The target is a carrier domain-containing protein from Micromonosporaceae.

Target sequence: MDTSDTTDLRGRLADLVSEATGGEVAATDLLTGGSMVALGVDSLGLLRMVDAIESEYDVEVELNGPGRPLDTLDDLVALLTAAVPDDTR

Starting nanobody, numbered sequentially along the chain: EVQLVESGGGLVQAGGSLGLSCSASGLTFPNAIMGWYRQAPGKQREFVARILDEDLASYADTVKGRFTISRDNAKNTVYLQMNSLKPEDTAVYYCSSLTLFLQRYWGQGTLVTVSS

Predicted starting complex, target first:
């Protein structure tokens, strides 16, 4: 079971997404786990979010496989933890 | 059904230029983040450029200043102008779209070979 690293990642991602919207979508709202699009992340926010996440974490942001759409902050956490080489975290 | 079709790939000498295009259908093009990625043999696919709007484009550091992404929403087409090409730019170039629901679609790719 992951510990504090996942919590730090989730908080950082909330900040990145909020900054990508120019603060229009608050990090505290994202942390509730609601849909990013429903919370108001628009096309500009998505571009800036993708750019920020891929630059910071060196990953491709995309929905892979038959699962749910990438829709919430926790979906981003799961994407990034799966994309980073697994060393027990 | 989303379809992305790349064209413009080919063989070019180092230092040369090449323009790629990608025609999109089956998506709401103005709302999609369009982009270009590339994959050299034996390597992972890497980001090259993405664009939402003429003023909102991002580039990989390795191509910044040499490549320009643009889009024409009336033609549902995204472009990649590649200048000052180097042999390390040799790759299959893939067009990509990313929808507002973070669904990503890929073209079939167009080969660019840069010879010394």
């Amino acid at each position: 079971m992951d510990t504090s690293d996942t919590t730090d990642l989730r908080g950082r991602l909330a900040d990145l997404v909020s900054e990508a919207t120019g603060g229009e979508v608050a990090a505290t709202d994202l942390l509730t786990g609601g849909s990013m699009v429903a919370l108001g992340v628009d096309s500009l926010g998505l571009l800036r979010m993708v750019d920020a996440i891929e630059s910071e974490y060196d990953v491709e942001v995309e929905l892979n496989g038959p699962g749910r759409p990438l829709d919430t902050l926790d979906d981003l956490v799961a994407l990034l933890t799966a994309a980073v080489p697994d060393d027990t975290r | 059904e989303v379809q992305l079709v790349e064209s413009g790939g080919g063989l070019v000498q180092a230092g040369g230029s090449l323009g790629l295009s990608c025609s999109a259908s089956g998506l709401t093009f103005p709302n999609a983040i369009m982009g270009w990625y590339r994959q050299a043999p034996g390597k992972q696919r890497e980001f090259v450029a993405r664009i939402l709007d003429e003023d909102l484009a991002s580039y990989a550091d390795t191509v910044k200043g040499r490549f320009t992404i643009s889009r024409d929403n009336a033609k549902n087409t995204v472009y990649l102008q590649m200048n000052s090409l180097k042999p390390e730019d040799t790759a299959v170039y893939y067009c990509s779209s990313l929808t507002l629901f973070l669904q990503r679609y890929w073209g079939q790719g167009t080969l660019v070979t840069v010879s010394s």

Every structure here, and every gain, loss or tie, is a computational estimate rather than a measurement.

The first mutant combines I33→L in the nanobody's CDR1 with L100→V in CDR3, and the modelled interface improves. The starting design cannot be placed reliably on the target, whereas this one settles against a helix. L33 lies against target V50 and D51, and V100 against target S43 and L47. Both edits stay aliphatic, so the gain probably comes from shape, though neither can be credited alone. This mutant becomes the current lead.

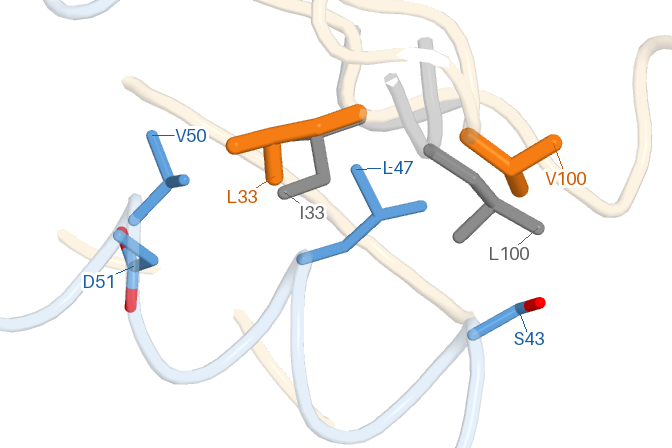
I33→L and L100→V near target S43, L47, V50 and D51, with the old binder laid onto the new pose, old side chains in gray, new ones in orange and target residues in blue. Each close-up shows one of several predicted models, with close polar atoms joined by dashes; a bond that most other predictions lack is treated as absent in the text.

With N31→W in CDR1 and L52→W in CDR2, predicted binding is reduced. In the lead, N31 only grazes target L44 and L47, while L52 rests on target L47 and R48. The two tryptophans leave the placement uncertain, perhaps because their rings are too bulky for this helix face. Neither is kept.

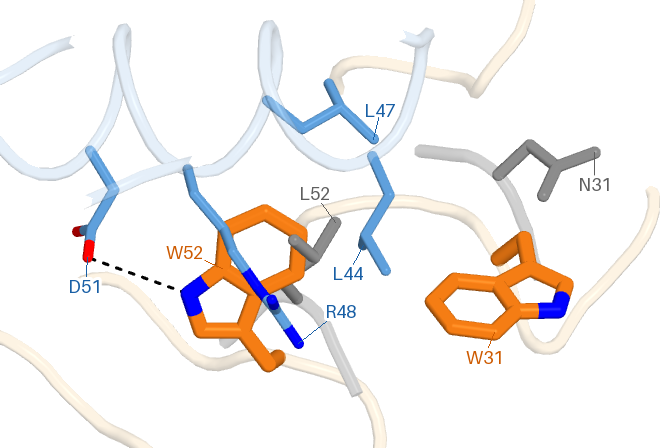
N31→W and L52→W with target L44, L47, R48 and D51.

Next come L33→I and two CDR3 edits, L102→F and R104→K, which together rank far worse. The lead's L102 contacts target L63 and L70 and forms a backbone hydrogen bond with L63. Its R104 makes a salt bridge to target E54 and a hydrogen bond to the backbone of target V61. Lysine keeps the charge but lacks arginine's fan of hydrogen-bond donors. That may matter, but so may the other edits, and the model no longer finds a dependable arrangement. The lead stands.

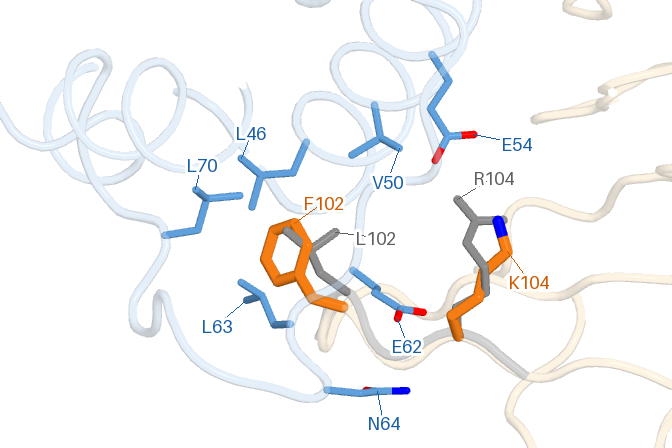
L102→F and R104→K, laid onto the earlier pose, with target L46, V50, E54, E62, L63, N64 and L70.

The CDR3 pair L98→W and V100→F is inferior by the score. The lead's L98 sits against target L47 and V50, with V100 alongside at target S43 and L47. With aromatics at both positions, the docking becomes doubtful, which suggests limited room over this hydrophobic patch. Both edits are dropped.

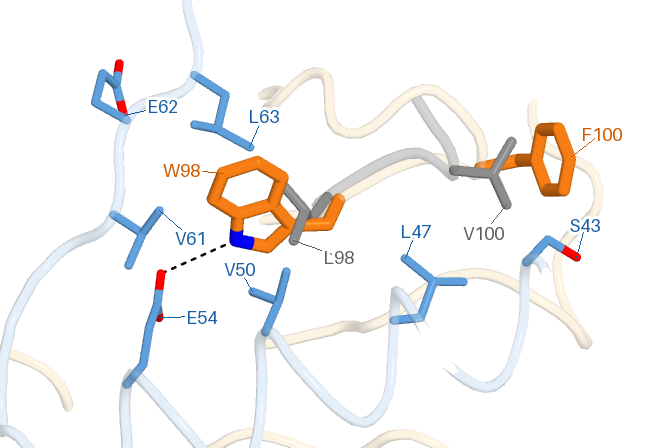
L98→W and V100→F with target S43, L47, V50, E54, V61, E62 and L63.

For L98→I with L102→E, predicted binding is improved. The edited residues themselves make weaker contact: I98 only brushes target L47, V50, E54, V61 and L63, and E102 gives up leucine's packing and backbone bond for a light touch on target N64. The gains appear elsewhere. Nanobody R50 now lies along target E54 and hydrogen-bonds to the backbone of target D51, and V100 reaches target L46, although L52 loses its packing with target R48. A small reseating of the nanobody may explain the result. Both edits enter the lead.

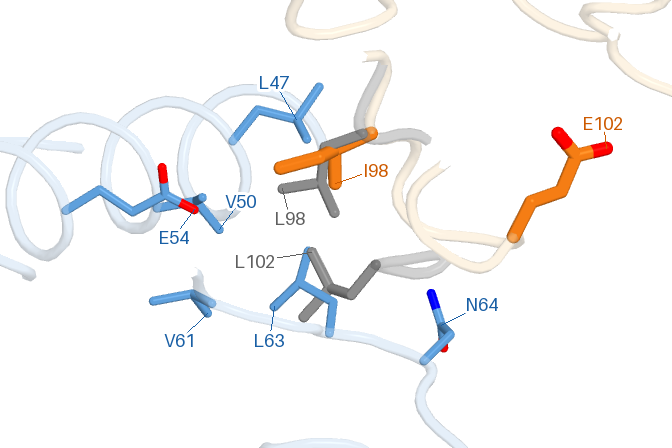
L98→I and L102→E, with the old binder laid onto the new pose, near target L47, V50, E54, V61, L63 and N64.

The single CDR3 edit F101→N ranks better. Old and new side chains both just skim target N64, so the contacts do not explain the gain. Possibly a small polar residue suits this lightly engaged position better than a large hydrophobic ring. N101 is carried forward.

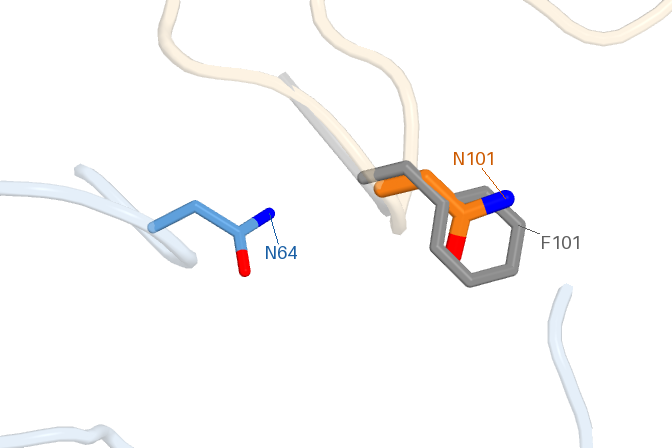
F101→N beside target N64.

L56→Y in CDR2 and Q103→T in CDR3 leave predicted binding essentially unchanged. Where L56 has only marginal contact with target R48 and D51, tyrosine presses against both and hydrogen-bonds to D51. T103, like the glutamine before it, stays at the fringe of target E62 and N64. An added hydrogen bond need not raise the ranking, and the current lead is retained.

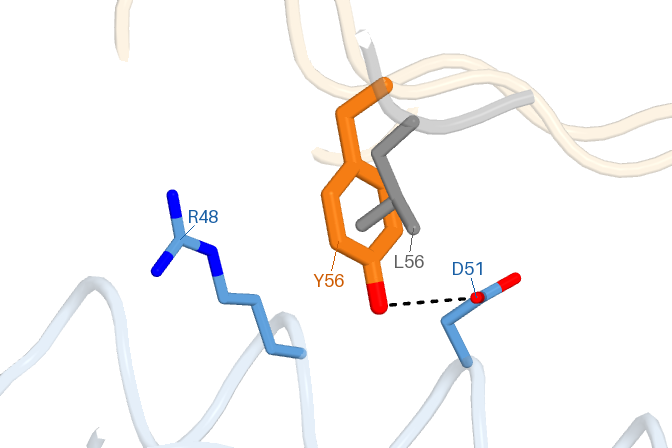
L56→Y with target R48 and D51.

When L33→V is paired with L52→I, the modelled interface deteriorates sharply. In the lead, L33 covers target L47, V50 and D51, and L52 covers target L44 and L47. Both replacements branch next to the backbone, and valine is also shorter, so they may fail to fill the space as the leucines do. No reliable complex emerges, and the leucines stay.

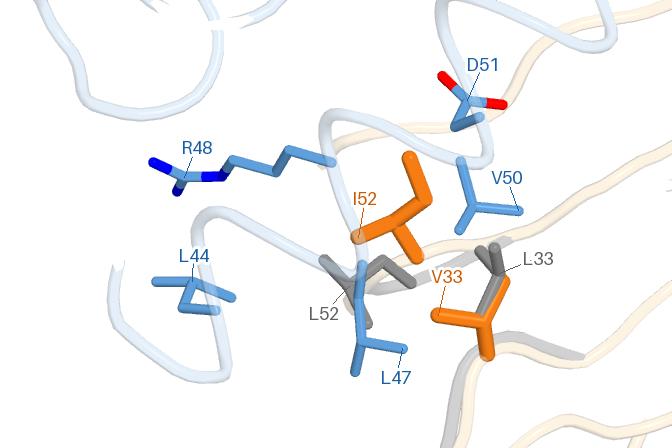
L33→V and L52→I, laid onto the earlier pose, with target L44, L47, R48, V50 and D51.

The mutant carrying L33→D and L56→R is far inferior by the score, and its position on the target is unresolved. Aspartate would put a negative charge where leucine meets target L47 and V50, right beside the acidic D51. That is a plausible cause, although arginine at the lightly engaged position 56 could also be repelled by target R48. Both are discarded.

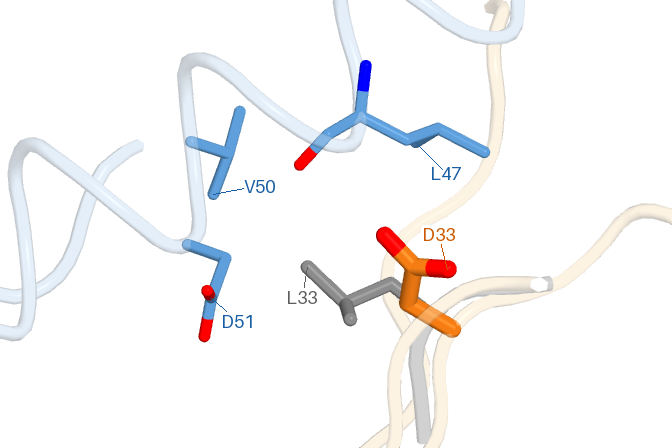
L33→D, laid onto the earlier pose, with target L47, V50 and D51.

Combining S58→T in CDR2 with N101→G and R104→W greatly reduces predicted binding. The lead's S58 hydrogen-bonds to target D51, while N101 is peripheral. R104 pairs with target E54, bonds to the backbone of target V61 and uses its own backbone to bond with target E62. Tryptophan cannot supply the salt bridge, a likely reason why the pose becomes uncertain, though the other edits may contribute. Nothing is carried forward.

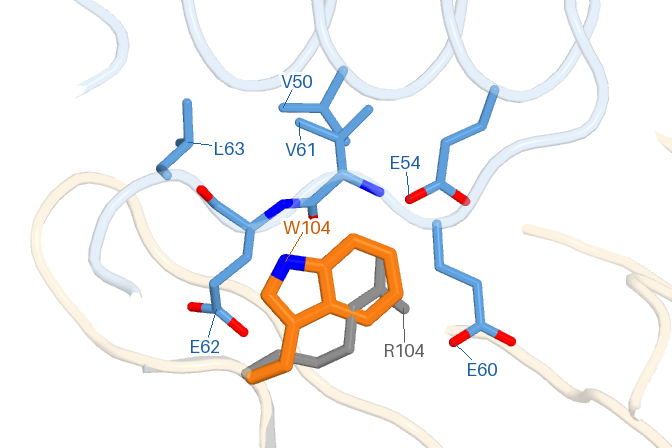
R104→W, laid onto the earlier pose, with target V50, E54, E60, V61, E62 and L63.

D53→Q in CDR2 together with R104→M also ranks far worse. The lead's D53 makes only glancing contact with target R48, so suspicion falls mainly on position 104. Methionine is long and flexible like arginine, but has no charge for target E54 and no side-chain donor for target V61. The model cannot seat this mutant with confidence, and the lead is unchanged.

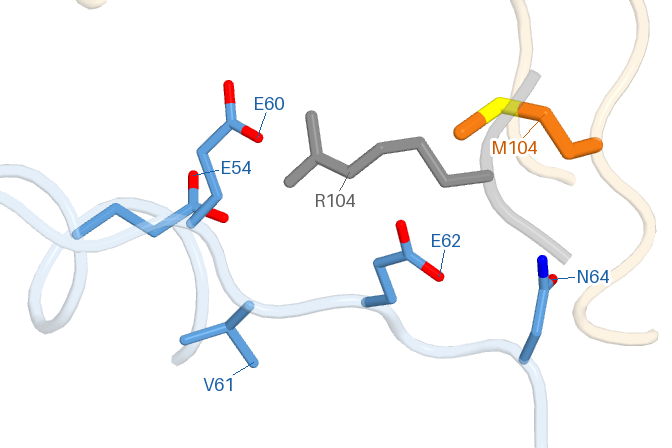
R104→M with target E54, E60, V61, E62 and N64.

With E102→I and R104→H, the modelled interface deteriorates severely. The lead's E102 hydrogen-bonds through its backbone to target N64, something isoleucine could in principle still do. Histidine, however, is shorter than arginine and mostly neutral, so it seems poorly suited to bridging target E54 and V61. The binding mode is left in doubt, and both edits are set aside.

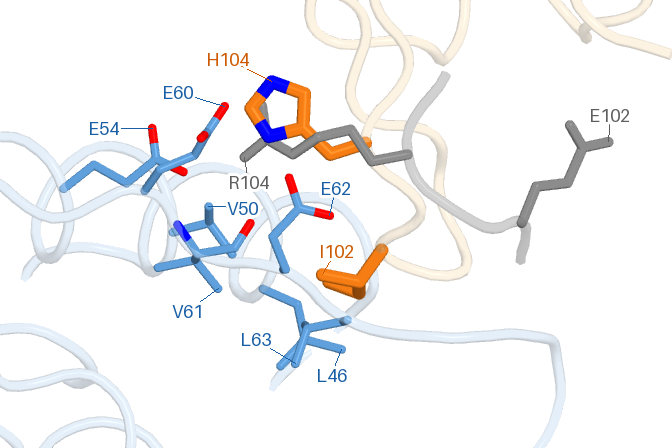
E102→I and R104→H with target L46, V50, E54, E60, V61, E62 and L63.

The pair L56→I and N101→P ranks far worse. This time a pose survives. I56 loses leucine's faint contact with target D51 and only grazes R48. P101 gains a backbone hydrogen bond to target N64, L52 gains packing with target R48, and I98 with target V50 and L63. Yet the backbone bonds from V100 and E102 to target N64, and from R104 to target E62, all disappear. Proline restricts the backbone and may pull CDR3 out of register with the target loop, at a cost the extra packing does not repay. Neither edit is adopted.

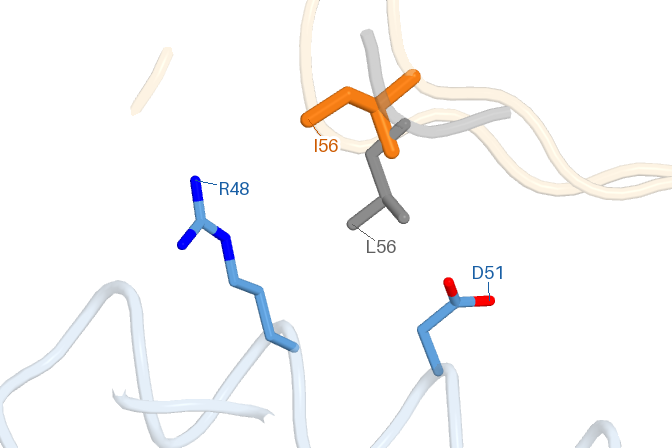
L56→I with target R48 and D51.

A32→N in CDR1, joined by E102→L and Q103→P, is superior by the score. N32 lightly touches target L47, where alanine had no consistent contact. L102 loses the backbone bond to target N64 and, like P103, only skirts target E62 and N64. Meanwhile I98 settles against target L63. Proline here may steady a useful loop shape, or losing the glutamate may ease repulsion from the acidic target, but the effects cannot be separated. All three edits join the lead.

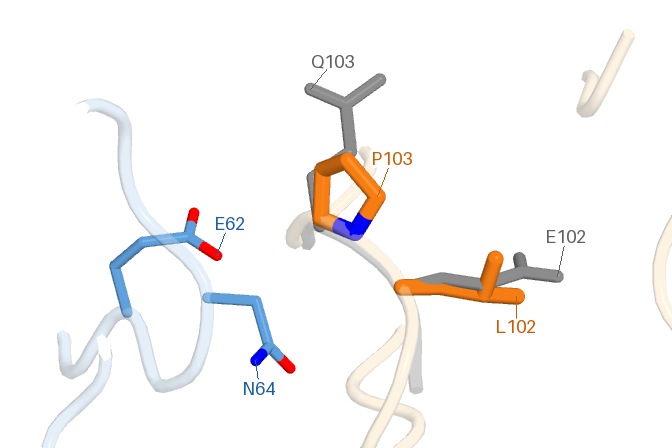
E102→L and Q103→P with target E62 and N64.

For D53→N with I98→F, predicted binding is much reduced. N53 loses aspartate's slight contact with target R48. F98 keeps isoleucine's contacts with target L47 and L63 and adds V50, but nanobody L33 no longer rests on target L47. The ring may crowd its neighbour, in keeping with the earlier result for the mutant containing W98. The current lead stays.

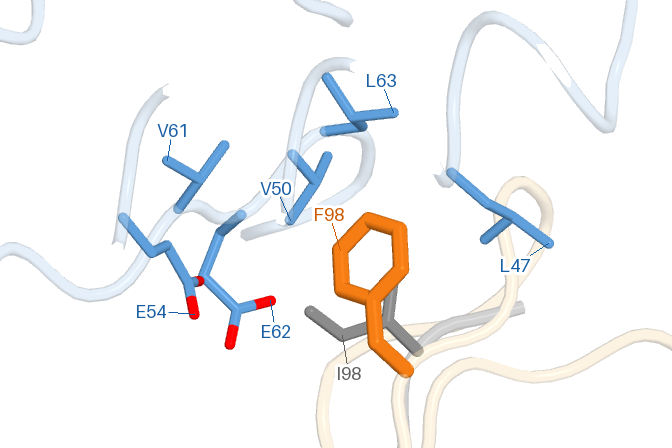
I98→F with target L47, V50, E54, V61, E62 and L63.

The triple mutant F29→I, L33→I and R104→Y ranks far worse and has no trustworthy placement. F29, in CDR1, has no steady contact with the target, though it may support its own loop. The other edits disturb both the leucine over target L47, V50 and D51 and the salt bridge to target E54, which tyrosine cannot form. Any of these could be responsible, and none is kept.

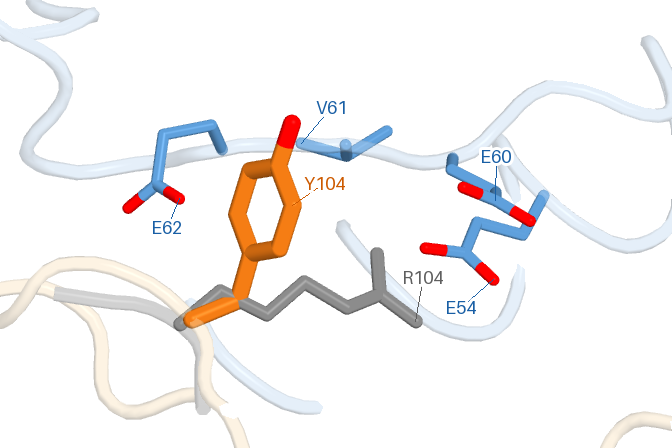
R104→Y, laid onto the earlier pose, with target E54, E60, V61 and E62.

With L33→I, V100→L and P103→R, the modelled interface deteriorates heavily. The lead's V100 fits against target S43, L46 and L47 and bonds through its backbone to target N64, while P103 is peripheral. Positions 33 and 100 revert to their starting residues, and the starting uncertainty about the pose returns. This supports the importance of that pair, although R103 may share the blame. The lead is retained.

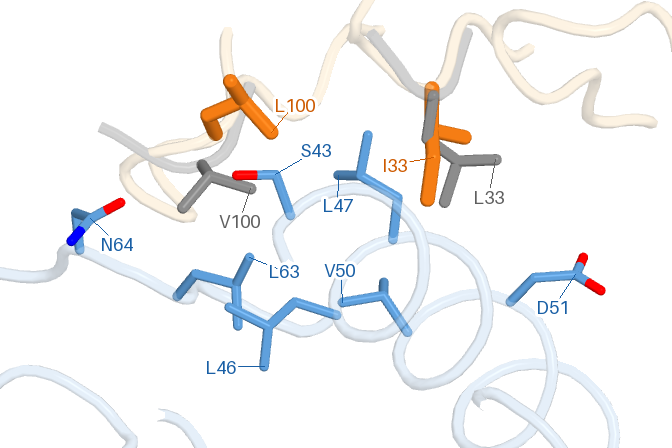
L33→I and V100→L, laid onto the earlier pose, with target S43, L46, L47, V50, D51, L63 and N64.

The best design overall is therefore the lead carrying A32→N, I33→L, L98→I, L100→V, F101→N and Q103→P, with position 102 back at its original leucine. It ranks far better than the start, and its interface is predicted with confidence.

Final sequence: EVQLVESGGGLVQAGGSLGLSCSASGLTFPNNLMGWYRQAPGKQREFVARILDEDLASYADTVKGRFTISRDNAKNTVYLQMNSLKPEDTAVYYCSSITVNLPRYWGQGTLVTVSS

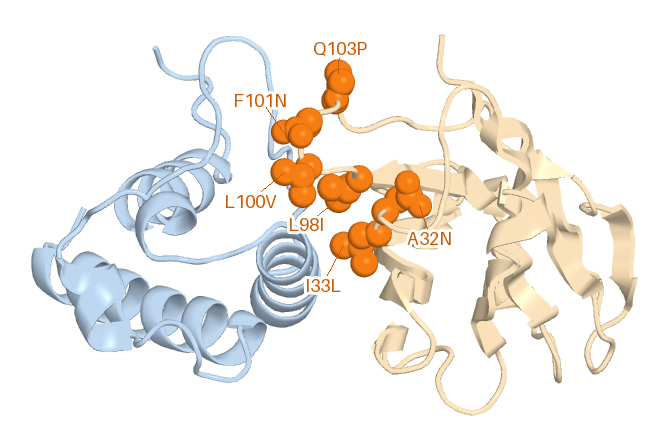
The whole final complex, with the target in pale blue, the binder in pale orange and side chains that differ from the start as orange spheres.

The predictions favor a binder that covers the hydrophobic patch around target L47, including L44, L46, V50 and L63, with medium-sized aliphatic side chains. Nanobody L33, L52, I98 and V100 do this, with L56 resting on target R48 and D51 at the edge. Exact shape appears to matter: every mutant that replaces L33 or L52, or puts an aromatic at 98 or 100, ranks worse.

Beside that patch, the models favor positive charges and hydrogen-bond donors facing the target's acidic residues. Nanobody R104 pairs with target E54 and bonds to the backbone of V61. R50 forms salt bridges with target D51 and E54 and a hydrogen bond with S55, while S58 bonds to target D51. The framework helps too, with Y37 bonding to target E54, and R45 and W106 engaging target E60. Every mutant lacking R104 fares far worse, even with lysine, though each also carries other edits.

Finally, the predictions favor a CDR3 shape that keeps the backbone bonds from V100 to target N64 and from R104 to target E62. Positions 101 to 103 touch the target only lightly and offer room for change, with asparagine preferred to phenylalanine at 101. The changes to avoid are those seen in poorly ranked mutants: bulky rings in the hydrophobic core, a shorter, differently branched or acidic residue at 33, proline or glycine at 101, and loss of the arginine at 104.